Researcher: The target is the GIY-YIG domain of UvrABC system protein C from Desulfatibacillum aliphaticivorans: NGPGVYLMKDESGEIIYVGKARSLKKRVSSYFLEKPNRDLKTGILVKKIASFDAILVTTEKEALILEANLIRKHKPRYNI

The starting antibody Fv is: VH: QVQLQESGPGLVKPSQTLSLTCSFSGFSSSLGIGMAGWIRQPSGKGLEWLAYITLDDTKYYNPSLKSRLTISKDTSKNQVSLKITSVTAADTAVYFCARLRPRLFDYWGQGTLVTVSS VL: DIQMTQSTSSLSASVGDRVTITCRASQRISDYVAWYQQKPGKAVKLLIYYADNLRSGVPSRFSGSGSGTDYTLTISSLQQEDFATYFCQQGYSLPYTFGQGTKLEIK

Computed backbone of the complex, before any changes:
């Protein structure tokens, strides 16, 4: 459990969101809380998630760079 | 393809502890077995959610049974387990394990029948 | 706890029929509804997630609709393999709860 990038995928397997975390397990688990997130954008995103994947890296700086590269490459629907 | 298989004792006497194991296979996620839960169904009746466990080992329990339930996972064995203490005839049911995705369960096992009888 | 009510426990229909199964929540649940199909001795199958999204691999004759407290599952042209019990589930808040089920039987 360490820093890295997580990839949210929809039913078709398309990457719909890319995020970074200092602790991947903790960040992914935050999407399973007792009640849904009140933030509208997060609520819409959560309804589309079918699965998660992850890429571990060594440092938080590497996670930031990888996140930026994957966002540029995949242009996920729910990232800016 | 993800597959789930429940394993349980079949018959348990009242007041004893019911232990169930769910084995996962066929997943390819780098996050391992991920997150799973347990649902039960008494004969001819509806489904009752019991518990789920998340990737970081946070555990959520149905409040109606929470003092009697313990959910755990063993990532090295690709297993999720449930224990129910102090069982009664009301705990007789088919028990399902299922893979958790946000706010629902997308893959289920076939279920295993547990009968509580003296 | 949020109660999910399926007012019809059993429904008879013929192959080719259009079938609608309804589910009512005891409070508004913001489309956090899943629909499942159960056959005896078989793994339960997810059909519809978040009220109206069809799960990959589920035939297009299945659809979901609804909002607020009232949700429906529709089978547009019933097939032999669709005879099963159907459950709704709310995922808005814990504990997750299910409807009592609607058994769809061949006429």
């Amino acid at each position: 459990n360490g820093p890295g990038v997580y990839l949210m995928k929809d039913e078709s397997g398309e990457i719909i969101y890319v995020g970074k975390a200092r602790s991947l397990k903790k960040r992914v688990s935050s999407y399973f809380l007792e009640k849904p997130n009140r933030d509208l954008k997060t609520g819409i995103l959560v309804k589309k998630i079918a699965s998660f994947d992850a890429i571990l890296v060594t440092t938080e700086k590497e996670a930031l760079i990888l996140e930026a590269n994957l966002i540029r490459k995949h242009k996920p629907r729910y990232n800016i | 393809q993800v597959q789930l298989q429940e394993s349980g004792p079949g018959l348990v006497k009242p007041s004893q502890t019911l232990s169930l194991t769910c084995s996962f296979s066929g997943f390819s996620s780098s996050l391992g077995i991920g997150m799973a839960g347990w649902i039960r169904q008494p004969s001819g009746k509806g489904l009752e959610w019991l518990a789920y466990i998340t990737l970081d080992d946070t555990k959520y329990y149905n409040p109606s049974l929470k003092s009697r339930l313990t959910i755990s996972k063993d990532t090295s064995k690709n297993q999720v387990s449930l224990k129910i203490t102090s069982v009664t005839a009301a705990d007789t049911a088919v028990y399902f394990c299922a893979r958790l995705r946000p706010r629902l369960f997308d893959y289920w096992g076939q279920g295993t029948l547990v009968t509580v009888s003296s | 706890d949020i109660q999910m009510t399926q007012s019809t426990s059993s429904l008879s229909a013929s192959v080719g029929d259009r079938v609608t199964i309804t589910c009512r929540a005891s409070q508004r649940i913001s489309d956090y509804v899943a629909w499942y199909q159960q056959k005896p001795g078989k793994a339960v199958k997810l059909l519809i997630y978040y009220a109206d999204n069809l799960r990959s691999g589920v035939p297009s004759r299945f659809s979901g609709s609804g909002s607020g407290t009232d949700y429906t599952l529709t089978i547009s042209s019933l097939q032999q393999e669709d005879f099963a019990t159907y459950f709704c589930q709310q995922g808005y808040s814990l504990p997750y709860t299910f409807g009592q089920g609607t058994k769809l039987e061949i006429k």

How does it sit?

Modeller: Every structure and outcome here is a computed prediction of binding, not a measurement. Numbering is sequential along each chain; H: and L: mark heavy and light chains, and unprefixed residues are the target's.

All three heavy loops gather around F32, on a helix. CDR-H1 also hydrogen-bonds to the F52–A54 strand, CDR-H2 to S29, and H:R101 forms a salt bridge with E11. The light chain meets E11, E34–P36, K47 and K48.

Researcher: Is H:L104G predicted to strengthen or weaken binding?

Modeller: To weaken it greatly. This CDR-H3 leucine has no lasting target contact, yet the variant cannot be placed reliably. Flexible glycine may unsettle the loop.

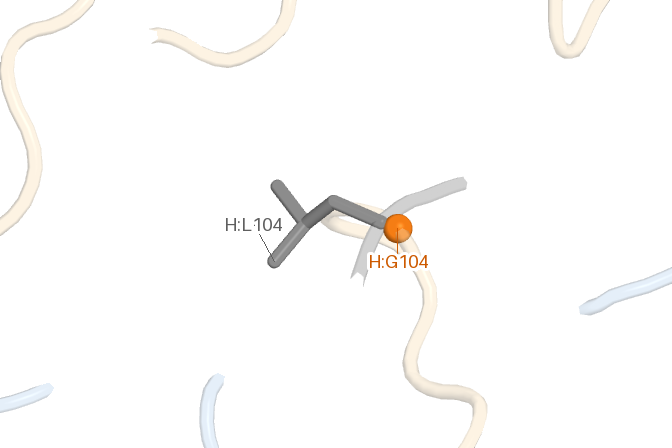
H:L104G, with old side chains gray, new ones orange and target residues blue, though none is near enough here. Each close-up shows one of several predicted models, with close polar atoms joined by dashes; the discussion ignores those that don't recur across predictions.

Researcher: Could H:S30T give a tighter hold?

Modeller: No, the predicted hold stays similar. In CDR-H1, threonine loses serine's side-chain hydrogen bond to D53 but keeps the backbone-mediated bonds with D53 and A54, which apparently suffice.

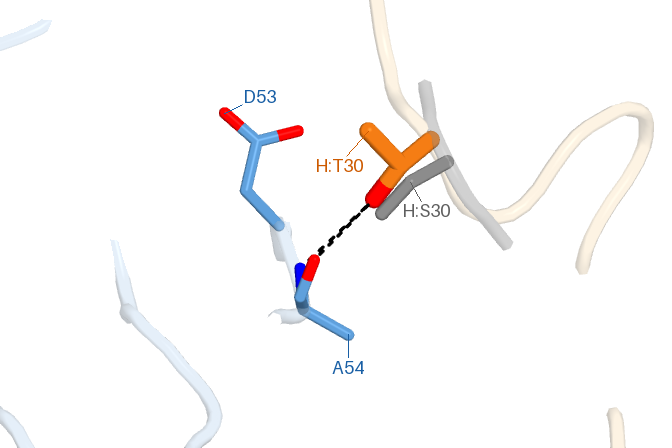
H:S30T beside D53 and A54.

Researcher: Does L:L94N improve binding?

Modeller: No, it is modelled as roughly neutral. Both residues rest against E34 and bond backbone to backbone with it, suggesting this CDR-L3 contact doesn't need a hydrophobic side chain.

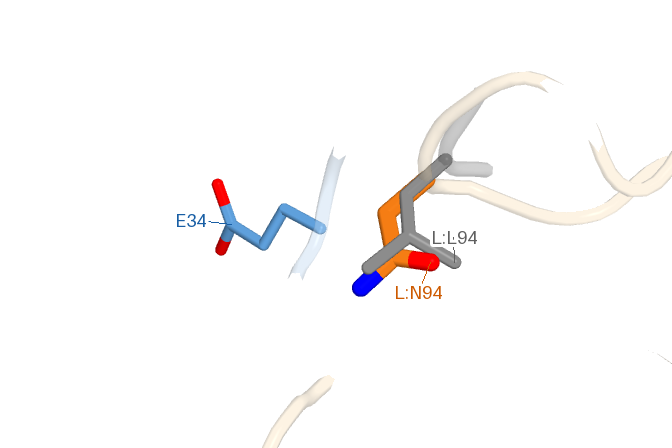
L:L94N beside E34.

Researcher: Any binding penalty from H:P102W+H:R103Y+L:Y32D?

Modeller: Yes, a large predicted one. Originally H:P102 lies against F32 and I49, H:R103 bonds to L33's backbone, and L:Y32 covers P36 and K47. Afterwards no dependable arrangement emerges. Two aromatics may crowd CDR-H3, but no edit can be singled out.

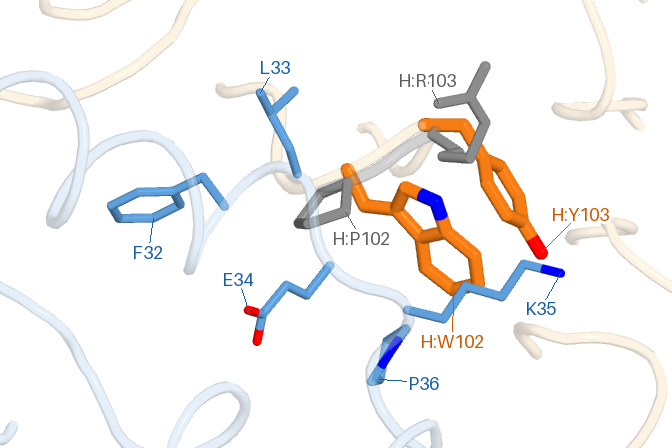
H:P102W+H:R103Y near F32–P36, with the old binder overlaid on the new pose.

Researcher: Would H:D56S make the binder better?

Modeller: Probably not; predicted binding is far worse. Serine keeps this CDR-H2 position's hydrogen bonds to S29 and contact with K25 and K26, but stops nestling against S29. Bonds to F52, D53 and K47 vanish elsewhere. Aspartate's negative charge plausibly suits the two neighbouring lysines.

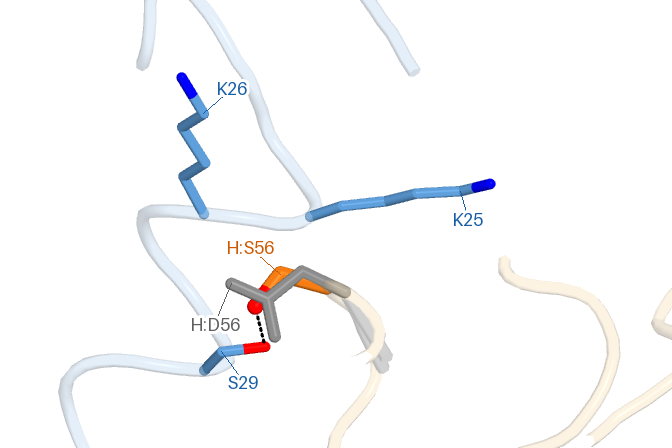
H:D56S beside K25, K26 and S29.

Researcher: Should H:S29M+H:Y60N+H:R103M strengthen or weaken binding?

Modeller: It is predicted to weaken it. H:M29 loses serine's bond to F52's backbone, H:N60 loses tyrosine's faint contact, and H:M103 leaves L33, K35 and P36 for F32. New hydrophobic contacts may not repay the lost hydrogen bonds, though the edits aren't separable.

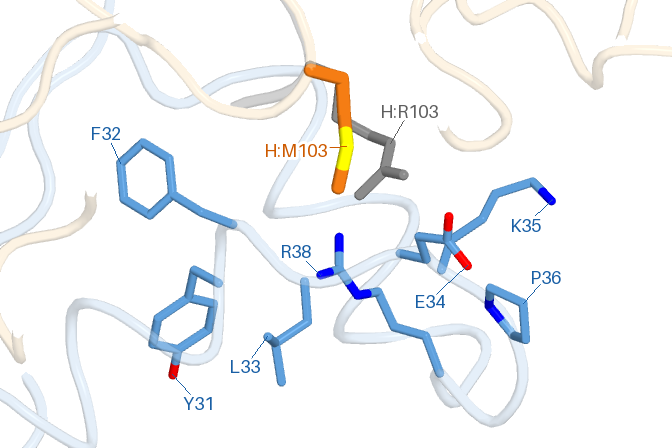
H:R103M near F32, L33, K35 and P36.

Researcher: Could H:R101A tighten the hold?

Modeller: No, a far looser hold is expected, with no trustworthy placement. Arginine pairs with E11, bonds to I49's backbone and lies along A50. Alanine lacks the charge and reach, so CDR-H3 probably loses an anchor.

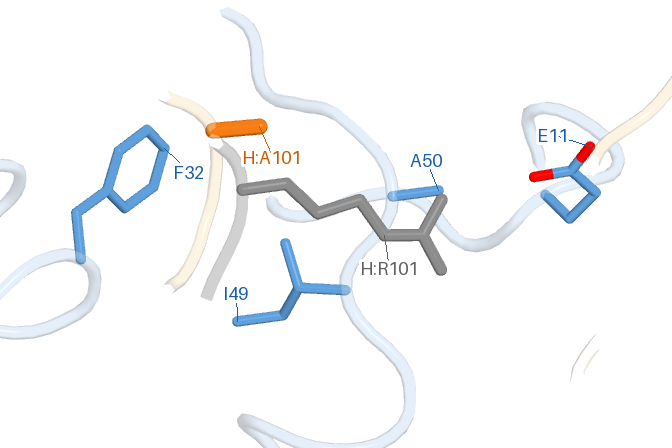
H:R101A near E11, I49 and A50.

Researcher: Does L:R55N improve binding?

Modeller: No, it makes predicted binding worse. Either CDR-L2 residue only grazes E11, so local contacts don't explain it. Positive charge near E11 may help, and CDR-H1 also loses contacts with F52 and D53.

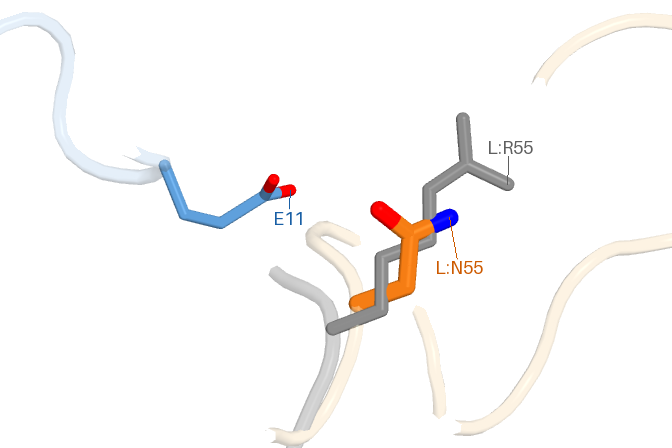
L:R55N near E11.

Researcher: Any penalty from H:M35A+H:Y60F?

Modeller: None; it's a predicted bonus, and this variant replaces the start as the incumbent. H:A35 still touches F32, as methionine did. H:F60 settles against L33, which tyrosine only brushed, and H:P102 gains F52. Dropping the hydroxyl may suit nonpolar L33, but the credit belongs to the pair.

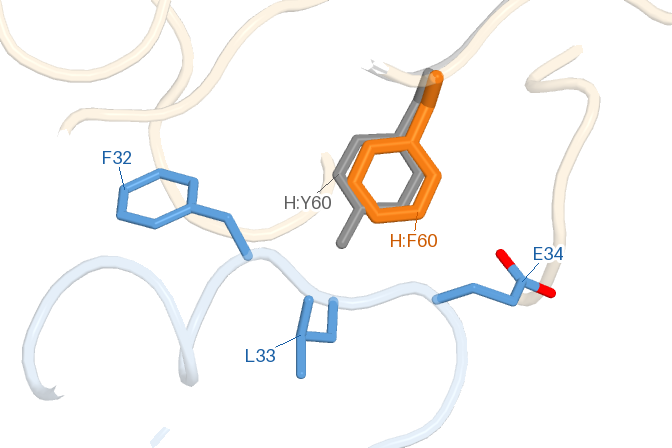
H:Y60F near F32, L33 and E34.

Researcher: Would H:T58Y+L:Y50E improve the incumbent?

Modeller: Probably not; it looks far worse in the model, with no convincing bound arrangement. H:T58 has no stable contact, while L:Y50 leans on K47. Added CDR-H2 bulk or the lost light-chain ring could be responsible.

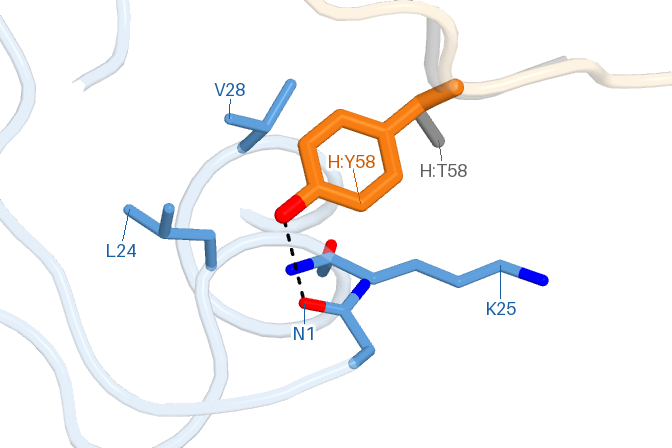
H:T58Y near L24, K25 and V28, with the old binder overlaid on the new pose.

Researcher: Is L:L94G predicted to strengthen or weaken binding?

Modeller: To strengthen it slightly, so it is kept. Glycine gives up leucine's packing against E34 but retains a backbone bond. H:F60 now reaches E34, H:P102 meets I49, and L:S93 meets P36. Removing the side chain may let neighbours settle closer.

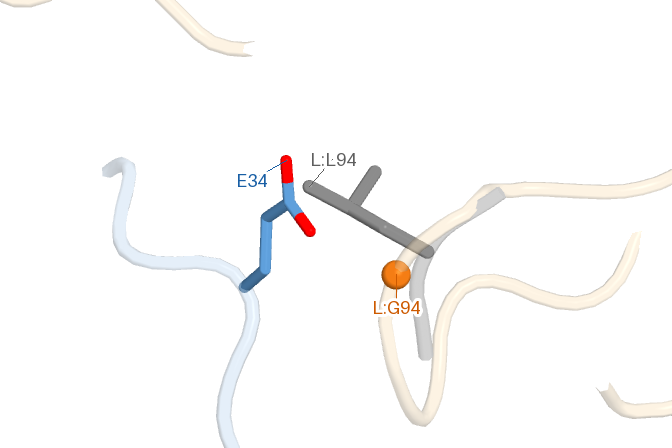
L:L94G beside E34.

Researcher: Could H:S30T+H:T54L+H:T58S give a tighter hold?

Modeller: Yes, slightly tighter as computed, and all three carry forward. H:T30 bonds to A54 but no longer D53. H:L54 loses threonine's bond to S29 while staying against S29 and F32, and H:S58 remains without lasting contact. Leucine may suit F32's ring, though this step doesn't isolate it.

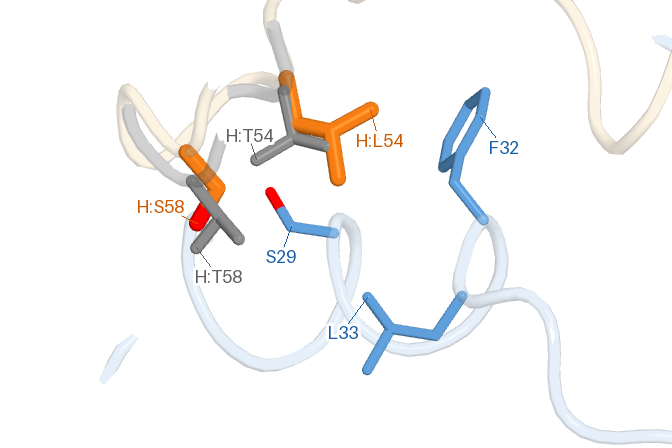
H:T54L+H:T58S near S29, F32 and L33.

Researcher: Does H:S28Y+H:F60L+L:Y50D improve binding?

Modeller: No, modelled binding worsens. H:Y28 loses a marginal D53 contact, H:L60 shifts from L33 to E34, and L:D50 adds a salt bridge to K47. That charge pair apparently cannot offset the other changes, which include removing two contacting rings.

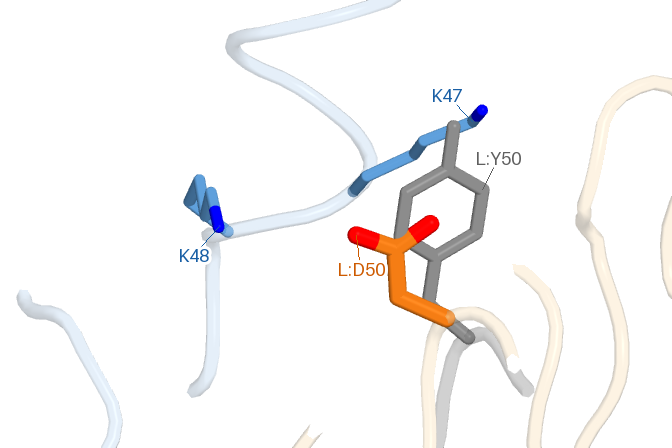
L:Y50D beside K47 and K48.

Researcher: Any penalty from H:A35T+L:G94N?

Modeller: None predicted, and no bonus either, so the incumbent stays. H:T35 keeps the F32 contact and L:N94 the backbone bond to E34, suggesting both positions tolerate some variation.

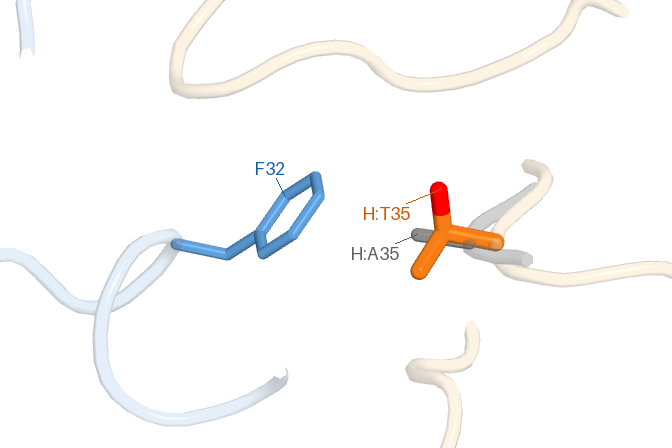
H:A35T beside F32.

Researcher: Would H:G34V make the binder better?

Modeller: Probably, yes; predicted binding improves, giving a new incumbent. Glycine makes no persistent contact, whereas valine reaches F32 from CDR-H1. Its branched hydrocarbon plausibly fills space beside the ring, although H:L100 loses F32 and H:P102 loses F52.

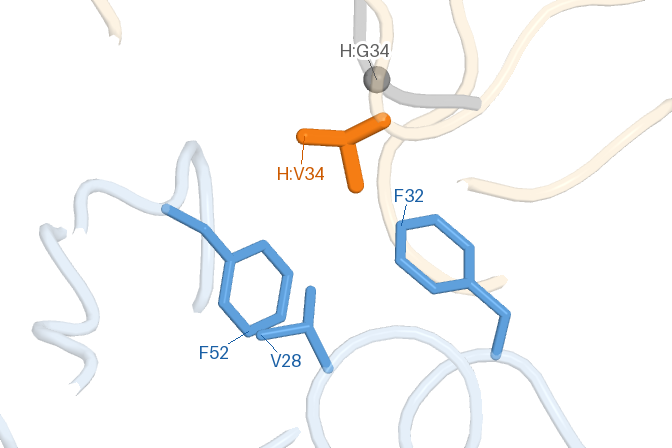
H:G34V near V28, F32 and F52.

Researcher: Is H:R101W predicted to strengthen or weaken binding?

Modeller: To weaken it greatly. Tryptophan touches E11 and A50 and bonds to A50's backbone, but forfeits the salt bridge and the I49 bond. Together with the alanine result, this suggests bulk cannot replace arginine's charge and hydrogen bonding.

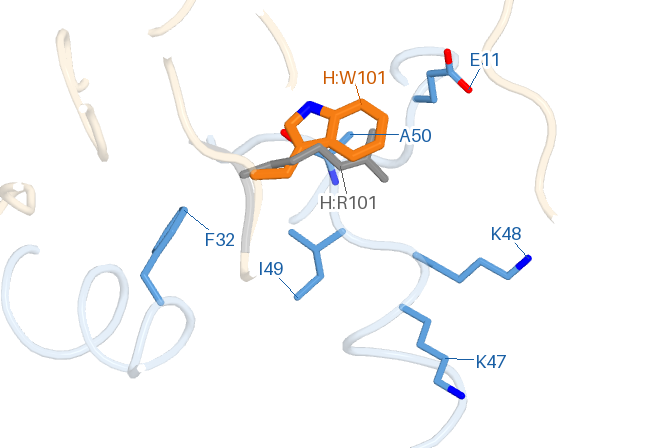
H:R101W near E11, I49 and A50.

Researcher: Which design is best overall?

Modeller: The one carrying H:S30T+H:G34V+H:M35A+H:T54L+H:T58S+H:Y60F+L:L94G. Its interface is confidently modelled, and its predicted binding is far better than the start's: VH: QVQLQESGPGLVKPSQTLSLTCSFSGFSSTLGIVAAGWIRQPSGKGLEWLAYILLDDSKFYNPSLKSRLTISKDTSKNQVSLKITSVTAADTAVYFCARLRPRLFDYWGQGTLVTVSS VL: DIQMTQSTSSLSASVGDRVTITCRASQRISDYVAWYQQKPGKAVKLLIYYADNLRSGVPSRFSGSGSGTDYTLTISSLQQEDFATYFCQQGYSGPYTFGQGTKLEIK

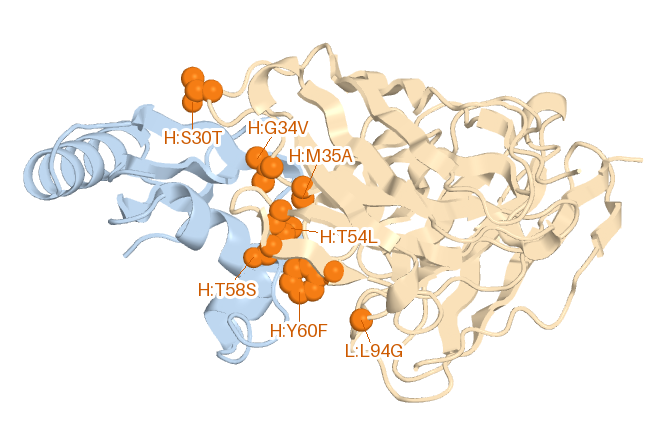
The final complex, with the target pale blue, the binder pale orange and changed side chains as orange spheres.

Researcher: What does this target want from a binder?

Modeller: The predictions favor a nonpolar cradle for F32, here H:V34, H:A35, H:L54 and H:P102, with H:F60 against L33. Among those, only the valine's benefit is isolated. Around that centre they favor complementary charges: H:R101 and L:R55 toward E11, and H:D56 beside K25 and K26, bonding to S29. Tyrosines L:Y32 and L:Y50 look worth keeping against K47, though that evidence comes from combined edits. At L:G94, the backbone seems enough for E34.

They argue against removing those charges, putting glycine at H:L104, or introducing several large aromatics into CDR-H3. A new salt bridge alone is no assurance of better predicted binding.